The target is a HEAT repeat domain-containing protein from Ruminococcus.

Target sequence: MKIEQIFREFERALENEYYMELAKKEVMTVPLLIEVFLDDDYANSLWAEQLLECISGENPKLLYPFFEYIAKGLDSKNSYLAWNTWKILVRLLPVDSDNKFELVKEKFYDALLSHNLPEFSIACDCAVPVFYSKPNEQERILNIMKKSSEKKFYLGNDELKNSGKMAEEKVQIFLERIINDKTKAENNALLI

Starting minibinder: MDREIEVGIKLARQFMKKSKGKGPVTLATIFAIKELAEFAVEKGLEDYSLDEIAEEYLKWKNS

This is the structural model for those sequences.
């Protein structure tokens, strides 16, 4: 096919590593990467997710205009796509000047209250950046996290072995992270 | 830049629809679609299909 000839020429012209570095800086590649990421039928959504996650950490302002577009992944029937979308979106919160988090806030809390262990686990990891970027949410997050340490999870009708201990560990990691950051900030203020 | 982006999104969607189940979309695919979108805007071919734009691109490149 004619389009395959064009792609083959591009594959011969440049190494994949060159394209990876160029994609981190090129604004036009972002919507194309999001289209590949959102396409549940392609095996390549993982590499597009990894690159988008990398960009979200290194250059969040490049992705921020596309927040709502990326957020479509939260509605995917593919659970991995929905969970990976959270990993990208929370890295945009430091630059969320338009407060776009409000569009997905209740979905975040649905995940944090989920009966699905992987969904709960990812939401706990994401709770740190939400906690710091959204001060008005701090009390609600703390209340949910404190209640979640006794939570049990199921696969169908079978309780997952050690699920209560795993939930307690996620809660403890979150609380220790918040405490350590507060102590560090107080110590830096004393050194001035 | 906005027009090239809109055309690029349309071309990417057409490609993924046609290529469903036929093999991976690669990063080189993304840059090829980017170049086709830019070509289409430059040549006034925004309303053409992916296959039509690709055909015109190869004619132009080989002339």
């Amino acid at each position: 096919m004619k389009i395959e000839q064009i792609f083959r020429e591009f594959e011969r012209a440049l190494e994949n590593e060159y394209y990876m570095e160029l994609a981190k800086k090129e604004v036009m590649t972002v919507p194309l990467l999001i289209e590949v990421f959102l396409d549940d039928d392609y095996a390549n959504s993982l590499w597009a997710e990894q690159l988008l996650e990398c960009i979200s950490g290194e250059n969040p302002k490049l992705l921020y205009p596309f927040f709502e577009y990326i957020a479509k992944g939260l509605d995917s029937k593919n659970s991995y796509l929905a969970w990976n979308t959270w990993k990208i979106l929370v890295r945009l919160l430091p630059v969320d000047s338009d407060n776009k988090f409000e569009l997905v806030k209740e979905k975040f809390y649905d995940a944090l209250l989920s009966h699905n262990l992987p969904e709960f686990s990812i939401a706990c990891d994401c709770a740190v950046p939400v906690f710091y970027s959204k001060p008005n949410e701090q009390e609600r997050i703390l209340n949910i996290m404190k209640k979640s340490s006794e939570k049990k999870f199921y696969l169908g009708n079978d309780e997952l072995k050690n699920s209560g201990k795993m939930a307690e560990e996620k809660v403890q990691i979150f609380l220790e992270r918040i405490i350590n950051d507060k102590t560090k900030a107080e110590n830096n203020a004393l050194l001035i | 830049m906005d027009r090239e982006i809109e055309v690029g999104i349309k071309l990417a969607r057409q490609f993924m629809k046609k290529s469903k189940g036929k093999g991976p979309v690669t990063l080189a695919t993304i840059f090829a679609i980017k170049e086709l979108a830019e070509f289409a805007v430059e040549k006034g071919l925004e309303d053409y299909s992916l296959d039509e734009i690709a055909e015109e691109y190869l004619k132009w490149k080989n002339s």

All structures and binding outcomes here are computational predictions, and none has been measured.

## Mutant 1

Problem: What happens when the binder takes E4L in helix 1 and K34L in helix 2?

Solution: Predicted binding is about the same, so the starting design remains the current lead. Binder Leu4 touches target Met28, as glutamate did. Binder Leu34 keeps target Met28 and trades Glu26 for Thr29 and Leu32. Swapping these charges for hydrocarbon brings no evident net benefit.

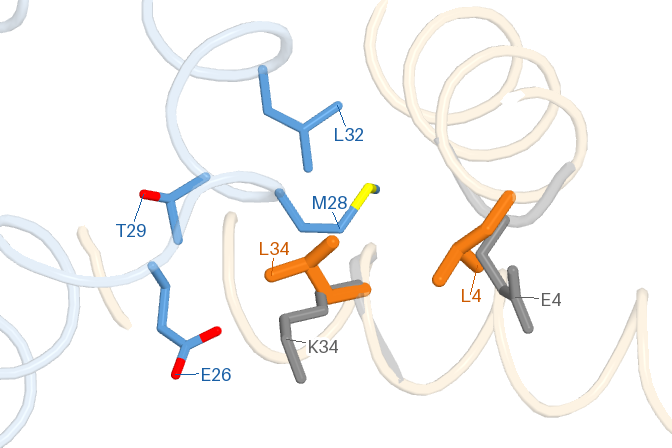
K34L and E4L near target Glu26, Met28, Thr29 and Leu32, with old side chains gray, new ones orange and target residues blue. Throughout, dashed lines are the polar contacts of just the one model drawn; the text counts only contacts that most of the models share.

## Mutant 2

Problem: How do E4A and R13W, both in helix 1, affect the binder?

Solution: The mutant is predicted to bind worse and is dropped. It cannot be placed reliably, so its contacts are unknown. Before, binder Glu4 touched target Met28 and binder Arg13 formed a salt bridge with target Glu35. Tryptophan cannot supply that charge, a possible but unproven cause.

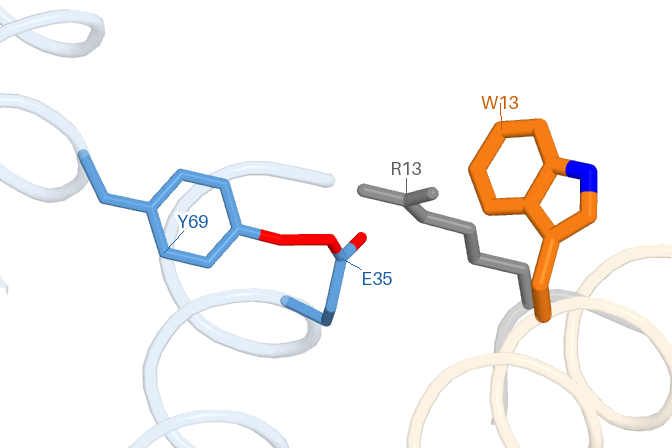
R13W with target Glu35 and Tyr69.

## Mutant 3

Problem: What follows from M16L in helix 1 and T26S in the adjoining loop?

Solution: The pair is predicted to boost binding greatly and becomes the current lead. Binder Leu16 meets the same target residues as methionine: Glu35, Val36 and Asp39. Binder Thr26 grazed target Glu11 and Trp47, and serine grazes only Trp47. Leucine's lower flexibility may help, but the contacts do not explain so large a gain.

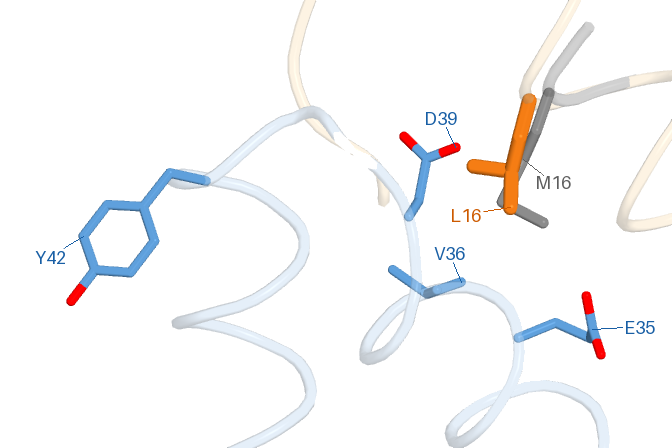
M16L with target Glu35, Val36, Asp39 and Tyr42.

## Mutant 4

Problem: How does the current lead respond to A28I in helix 2 and Y57F in helix 3?

Solution: This mutant comes out behind in the prediction and is set aside. Binder Ala28 lay against target Phe10 and Glu11, whereas isoleucine meets Tyr19 instead. Binder Phe57 retains target Ile6. Nearby, binder Leu27 loses target Trp47 and binder Phe31 loses target Phe10, suggesting that the branched isoleucine shifts helix 2.

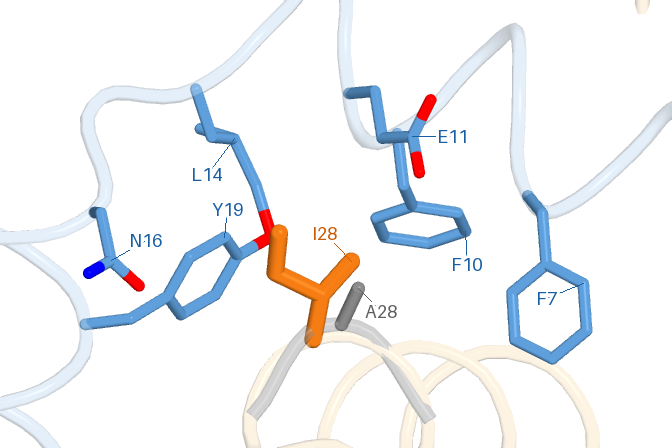
A28I with target Phe10, Glu11 and Tyr19.

## Mutant 5

Problem: What do two methionines in helix 2, F31M and K34M, do?

Solution: They are predicted to diminish binding sharply, and neither is kept. Binder Phe31 sat among target Phe10, Leu22, Ala23 and Thr29. Methionine gains Leu14 but loses Leu22 and Thr29. Binder Met34 keeps target Met28 and exchanges Glu26 for Leu32. Since leucine at 34 was tolerated in mutant 1, the likelier cause is losing the broad ring at 31.

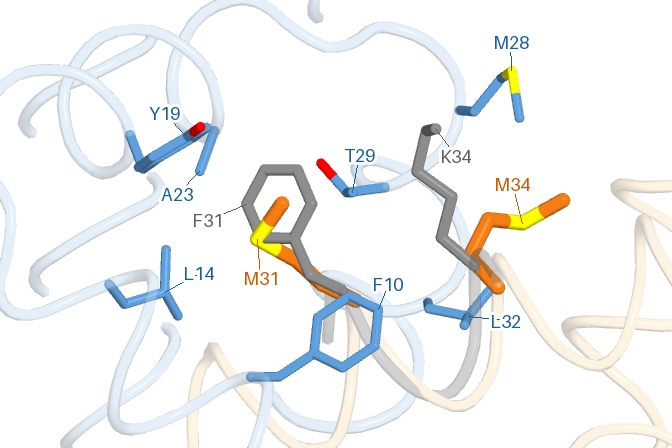
F31M and K34M with target Phe10, Leu14, Ala23, Met28, Thr29 and Leu32.

## Mutant 6

Problem: How does the binder fare with A28P and I30V, early in helix 2?

Solution: It is predicted to bind far better, making this the current lead. Binder Pro28 preserves alanine's contacts with target Phe10 and Glu11 and adds Tyr19. The smaller binder Val30 keeps target Leu32 and Leu33 but releases Thr29 and Trp47. In the binder's loop, Pro24 reaches target Ala43, while the Val25 backbone and Ser26 gain hydrogen bonds to target Trp47 and Glu11, respectively. Proline suits a helix's first turn and may steady this region, though the credit cannot be divided between the mutations.

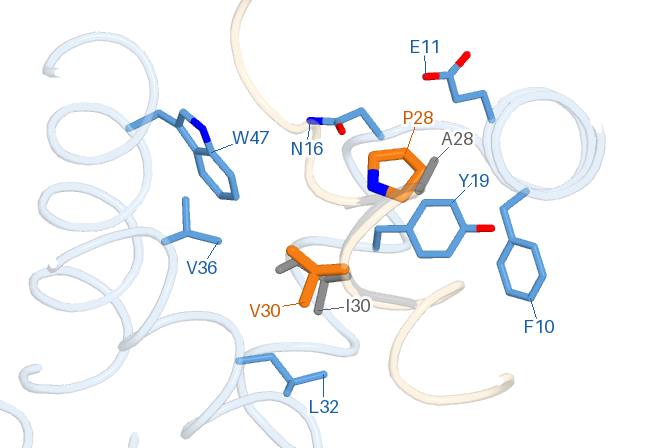
I30V and A28P with target Phe10, Glu11, Tyr19, Leu32 and Trp47.

## Mutant 7

Problem: What is the effect of E4K and A12V in helix 1?

Solution: The mutant comes out ahead in the prediction and takes over as the current lead. Binder Ala12 only brushed target Leu32 and Glu35, while valine rests against both, plausibly filling a small gap. Binder Lys4 still touches target Met28, and its positive charge may suit this acidic target. The gain comes despite losing the hydrogen bond from binder Ser26 to target Glu11.

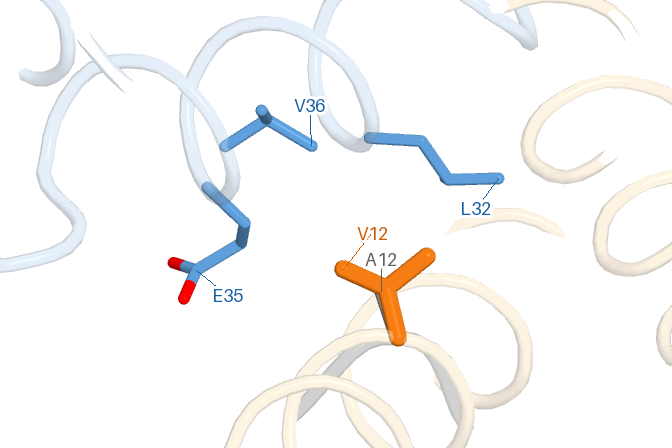
A12V with target Leu32, Glu35 and Val36.

## Mutant 8

Problem: Where do L27I in helix 2 and L58F in helix 3 leave the design?

Solution: Predicted binding is worse, so the current lead stands. Binder Leu27 occupied a hydrophobic pocket of target Tyr19, Met20, Trp47 and Leu51, and isoleucine misses Leu51. Binder Phe58 keeps target Lys2 and Gln5 but loses leucine's contact with Ile6. Both replacements are hydrophobic, so shape is the probable issue at one site or both.

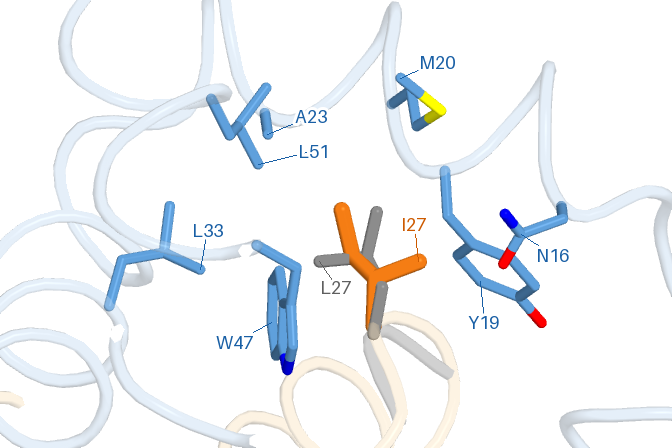
L27I with target Tyr19, Met20, Trp47 and Leu51.

## Mutant 9

Problem: What comes of combining L27Q with L50M in helix 3?

Solution: The binder falls far behind in the prediction, and both mutations are discarded. Of leucine's partners, binder Gln27 retains only target Trp47. Binder Met50 touches target Ile3 as before. The likely cost is a polar amide in a pocket that offers mostly nonpolar surface.

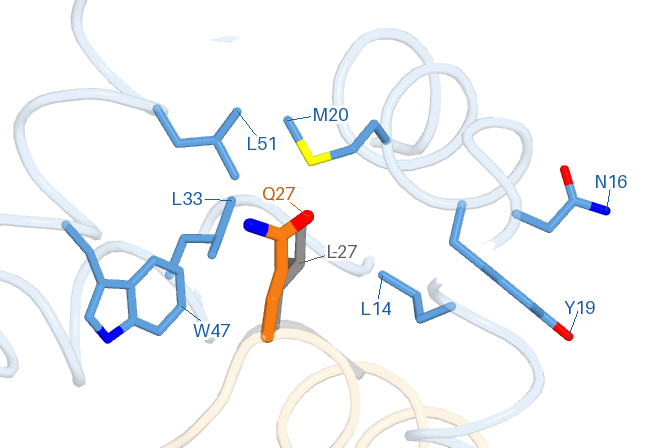
L27Q with target Tyr19, Met20, Trp47 and Leu51.

## Mutant 10

Problem: How do F15I in helix 1 and L27K compare with the current lead?

Solution: They are predicted to bind far worse and are not carried forward. Binder Ile15 maintains phenylalanine's contact with target Phe7. Binder Lys27, like glutamine, loses target Tyr19, Met20 and Leu51, leaving only Trp47. Burying a charge is costly, and the repeated pattern suggests that this pocket needs hydrocarbon.

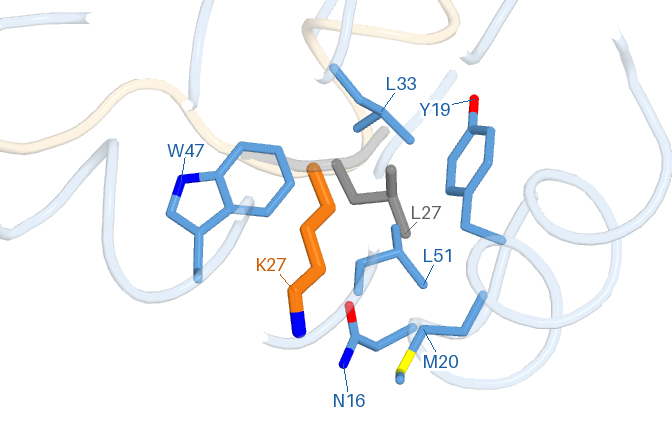
L27K with target Tyr19, Met20, Trp47 and Leu51.

## Mutant 11

Problem: What changes with V25T in the loop and L36M in helix 2?

Solution: The prediction is essentially level, and the current lead is retained. Binder Thr25 now touches target Val36 and preserves valine's hydrogen bonds to target Asn44 and Trp47. These use the binder's backbone, which may explain the tolerance. Binder Met36 settles against target Ile3 and Ile6, which leucine only skimmed, without apparent benefit.

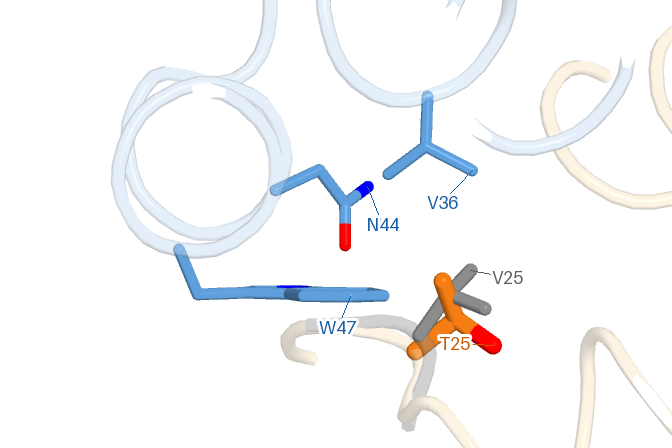
V25T with target Val36, Asn44 and Trp47.

## Mutant 12

Problem: What results from I5Y in helix 1 and S26G in the loop?

Solution: The combination is predicted to diminish binding and is dropped. Binder Tyr5 keeps isoleucine's contact with target Pro31 and adds Met28 and Phe66. Binder Gly26 loses serine's faint contact with target Glu11 and still grazes Trp47. The contacts do not account for the decline, although glycine may loosen the loop.

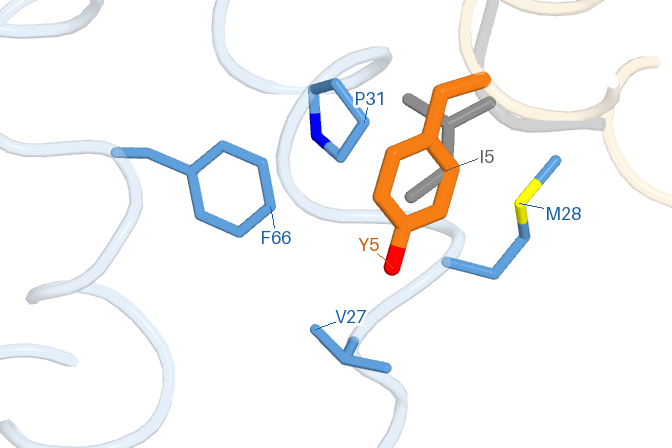
I5Y with target Met28, Pro31 and Phe66.

## Mutant 13

Problem: How does the design do with leucine at two sites, through P28L and Y57L?

Solution: It is predicted to bind worse, leaving the current lead in place. Binder Leu28 keeps target Glu11 and Tyr19 but exchanges Phe10 for Leu14. Binder Leu57 hardly reaches target Ile6, which tyrosine contacted well. Both sites give up a hydrophobic partner, so either could be responsible.

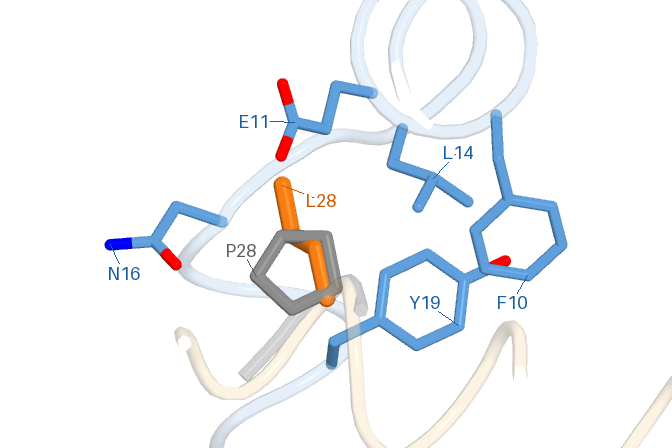
P28L with target Phe10, Glu11, Leu14 and Tyr19.

## Mutant 14

Problem: What do P28I and E38Y, both in helix 2, bring?

Solution: This pair comes out behind in the prediction and is not adopted. Binder Tyr38 removes a like-charge pairing with target Glu26 and touches target Met28, which looks helpful. However, binder Ile28 loses target Phe10, as does binder Phe31. Every bulky replacement at 28 has lost this contact, suggesting that a compact residue fits best.

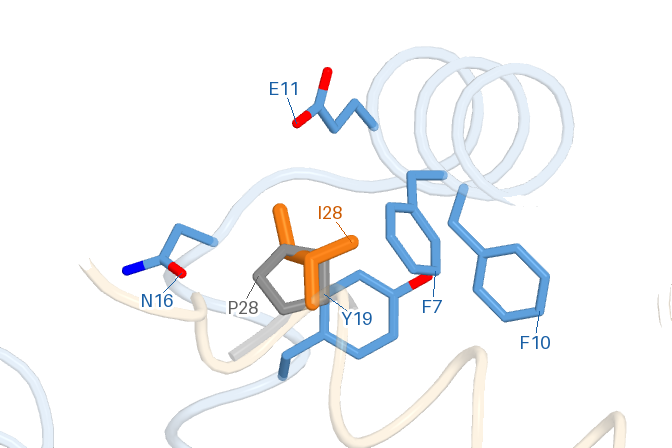
P28I with target Phe10, Glu11 and Tyr19.

## Mutant 15

Problem: What is the outcome of L50V and K61R in helix 3?

Solution: Predicted binding hardly moves, so the current lead stays. Binder Val50 still touches target Ile3, and binder Arg61 preserves lysine's salt bridge with target Glu9. Each replacement keeps the original chemistry, which seems sufficient here.

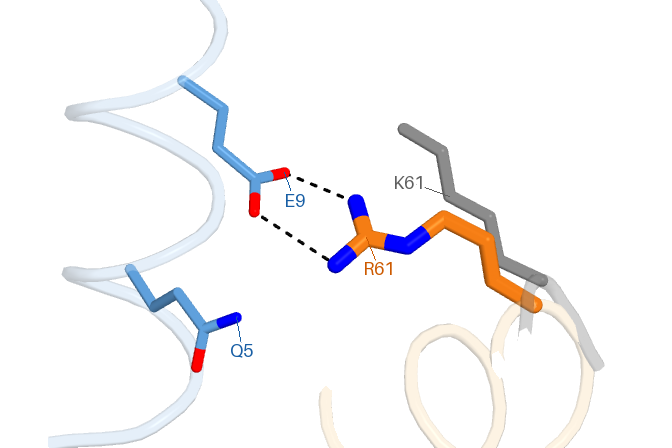
K61R with target Gln5 and Glu9.

## Mutant 16

Problem: How do two glutamates, V12E in helix 1 and A32E in helix 2, affect binding?

Solution: The mutant is predicted to bind far worse and is discarded. No dependable arrangement of the complex emerges, so any explanation rests on the old contacts. Binder Val12 lay against target Leu32 and Glu35, and binder Ala32 against target Phe7 and Phe10. Glutamate would probably bury charge at both sites, and at 12 it could also repel target Glu35.

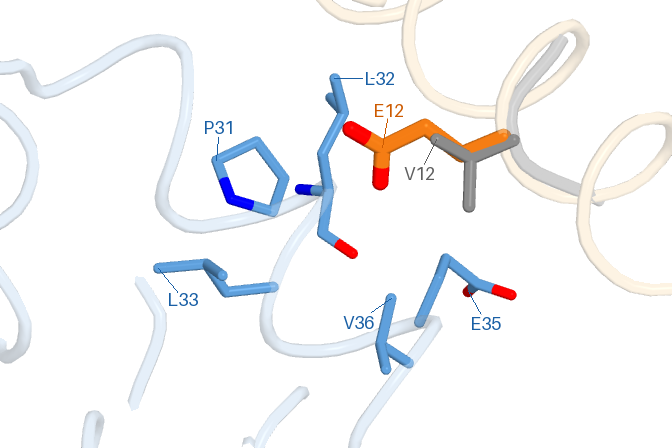
V12E laid onto the earlier design's pose, with target Pro31, Leu32, Glu35 and Val36.

## Mutant 17

Problem: What happens when L27I is paired with I9V in helix 1?

Solution: The two designs come out about even in the prediction, and the current lead is kept. Binder Val9 retains target Pro31 and Glu35 but loses Tyr69. Binder Ile27 again misses target Leu51, now adding Asn16 while holding Tyr19, Met20 and Trp47. Isoleucine can therefore be tolerated, which points to L58F as the likelier problem in mutant 8.

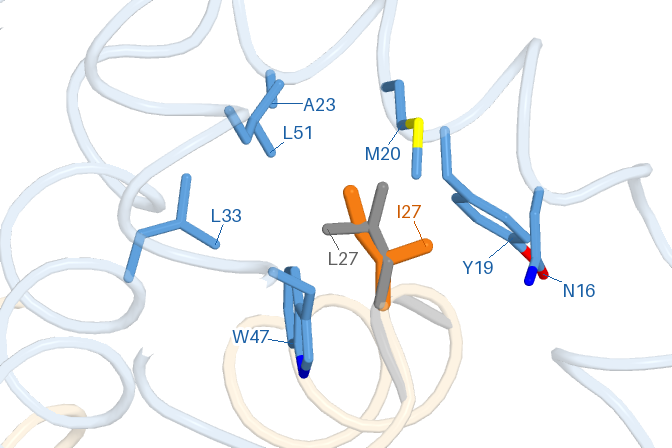
L27I with target Asn16, Tyr19, Met20, Trp47 and Leu51.

## The final design

The best design overall is mutant 7, carrying E4K, A12V, M16L, T26S, A28P and I30V. It is predicted to bind far better than the start, with a confidently modelled interface.

Final sequence: MDRKIEVGIKLVRQFLKKSKGKGPVSLPTVFAIKELAEFAVEKGLEDYSLDEIAEEYLKWKNS

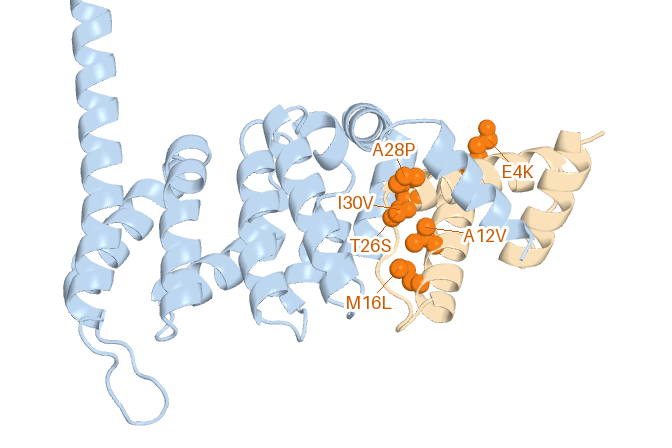
The whole final complex, with the target pale blue, the binder pale orange and side chains that differ from the start as orange spheres.

The predictions favor a hydrophobic center on binder helix 2, although mutations always came in pairs, so individual preferences are inferred. Position 27 suits leucine, or isoleucine, against target Tyr19, Met20 and Trp47. Position 28 suits a compact proline beside target Phe10, Glu11 and Tyr19, together with valine at 30. The ring of binder Phe31 spans target Phe10, Leu22 and Ala23, and binder Ala32 fits against target Phe7 and Phe10.

Around this center, the favored binder has valine at 12 against target Leu32, leucine at 16, and serine at 26. Its Val25 backbone hydrogen-bonds to target Asn44 and Trp47, and its Tyr57 and Leu58 cover target Ile6. Positive side chains at 13 and 61 pair with target Glu35 and Glu9.

The predictions argue against polar or charged residues at binder position 27, bulk at 28, losing the ring at 31, and acids at 12 and 32 together. Extra contacts alone are not enough: the designs predicted to bind best match the shape and polarity of each site.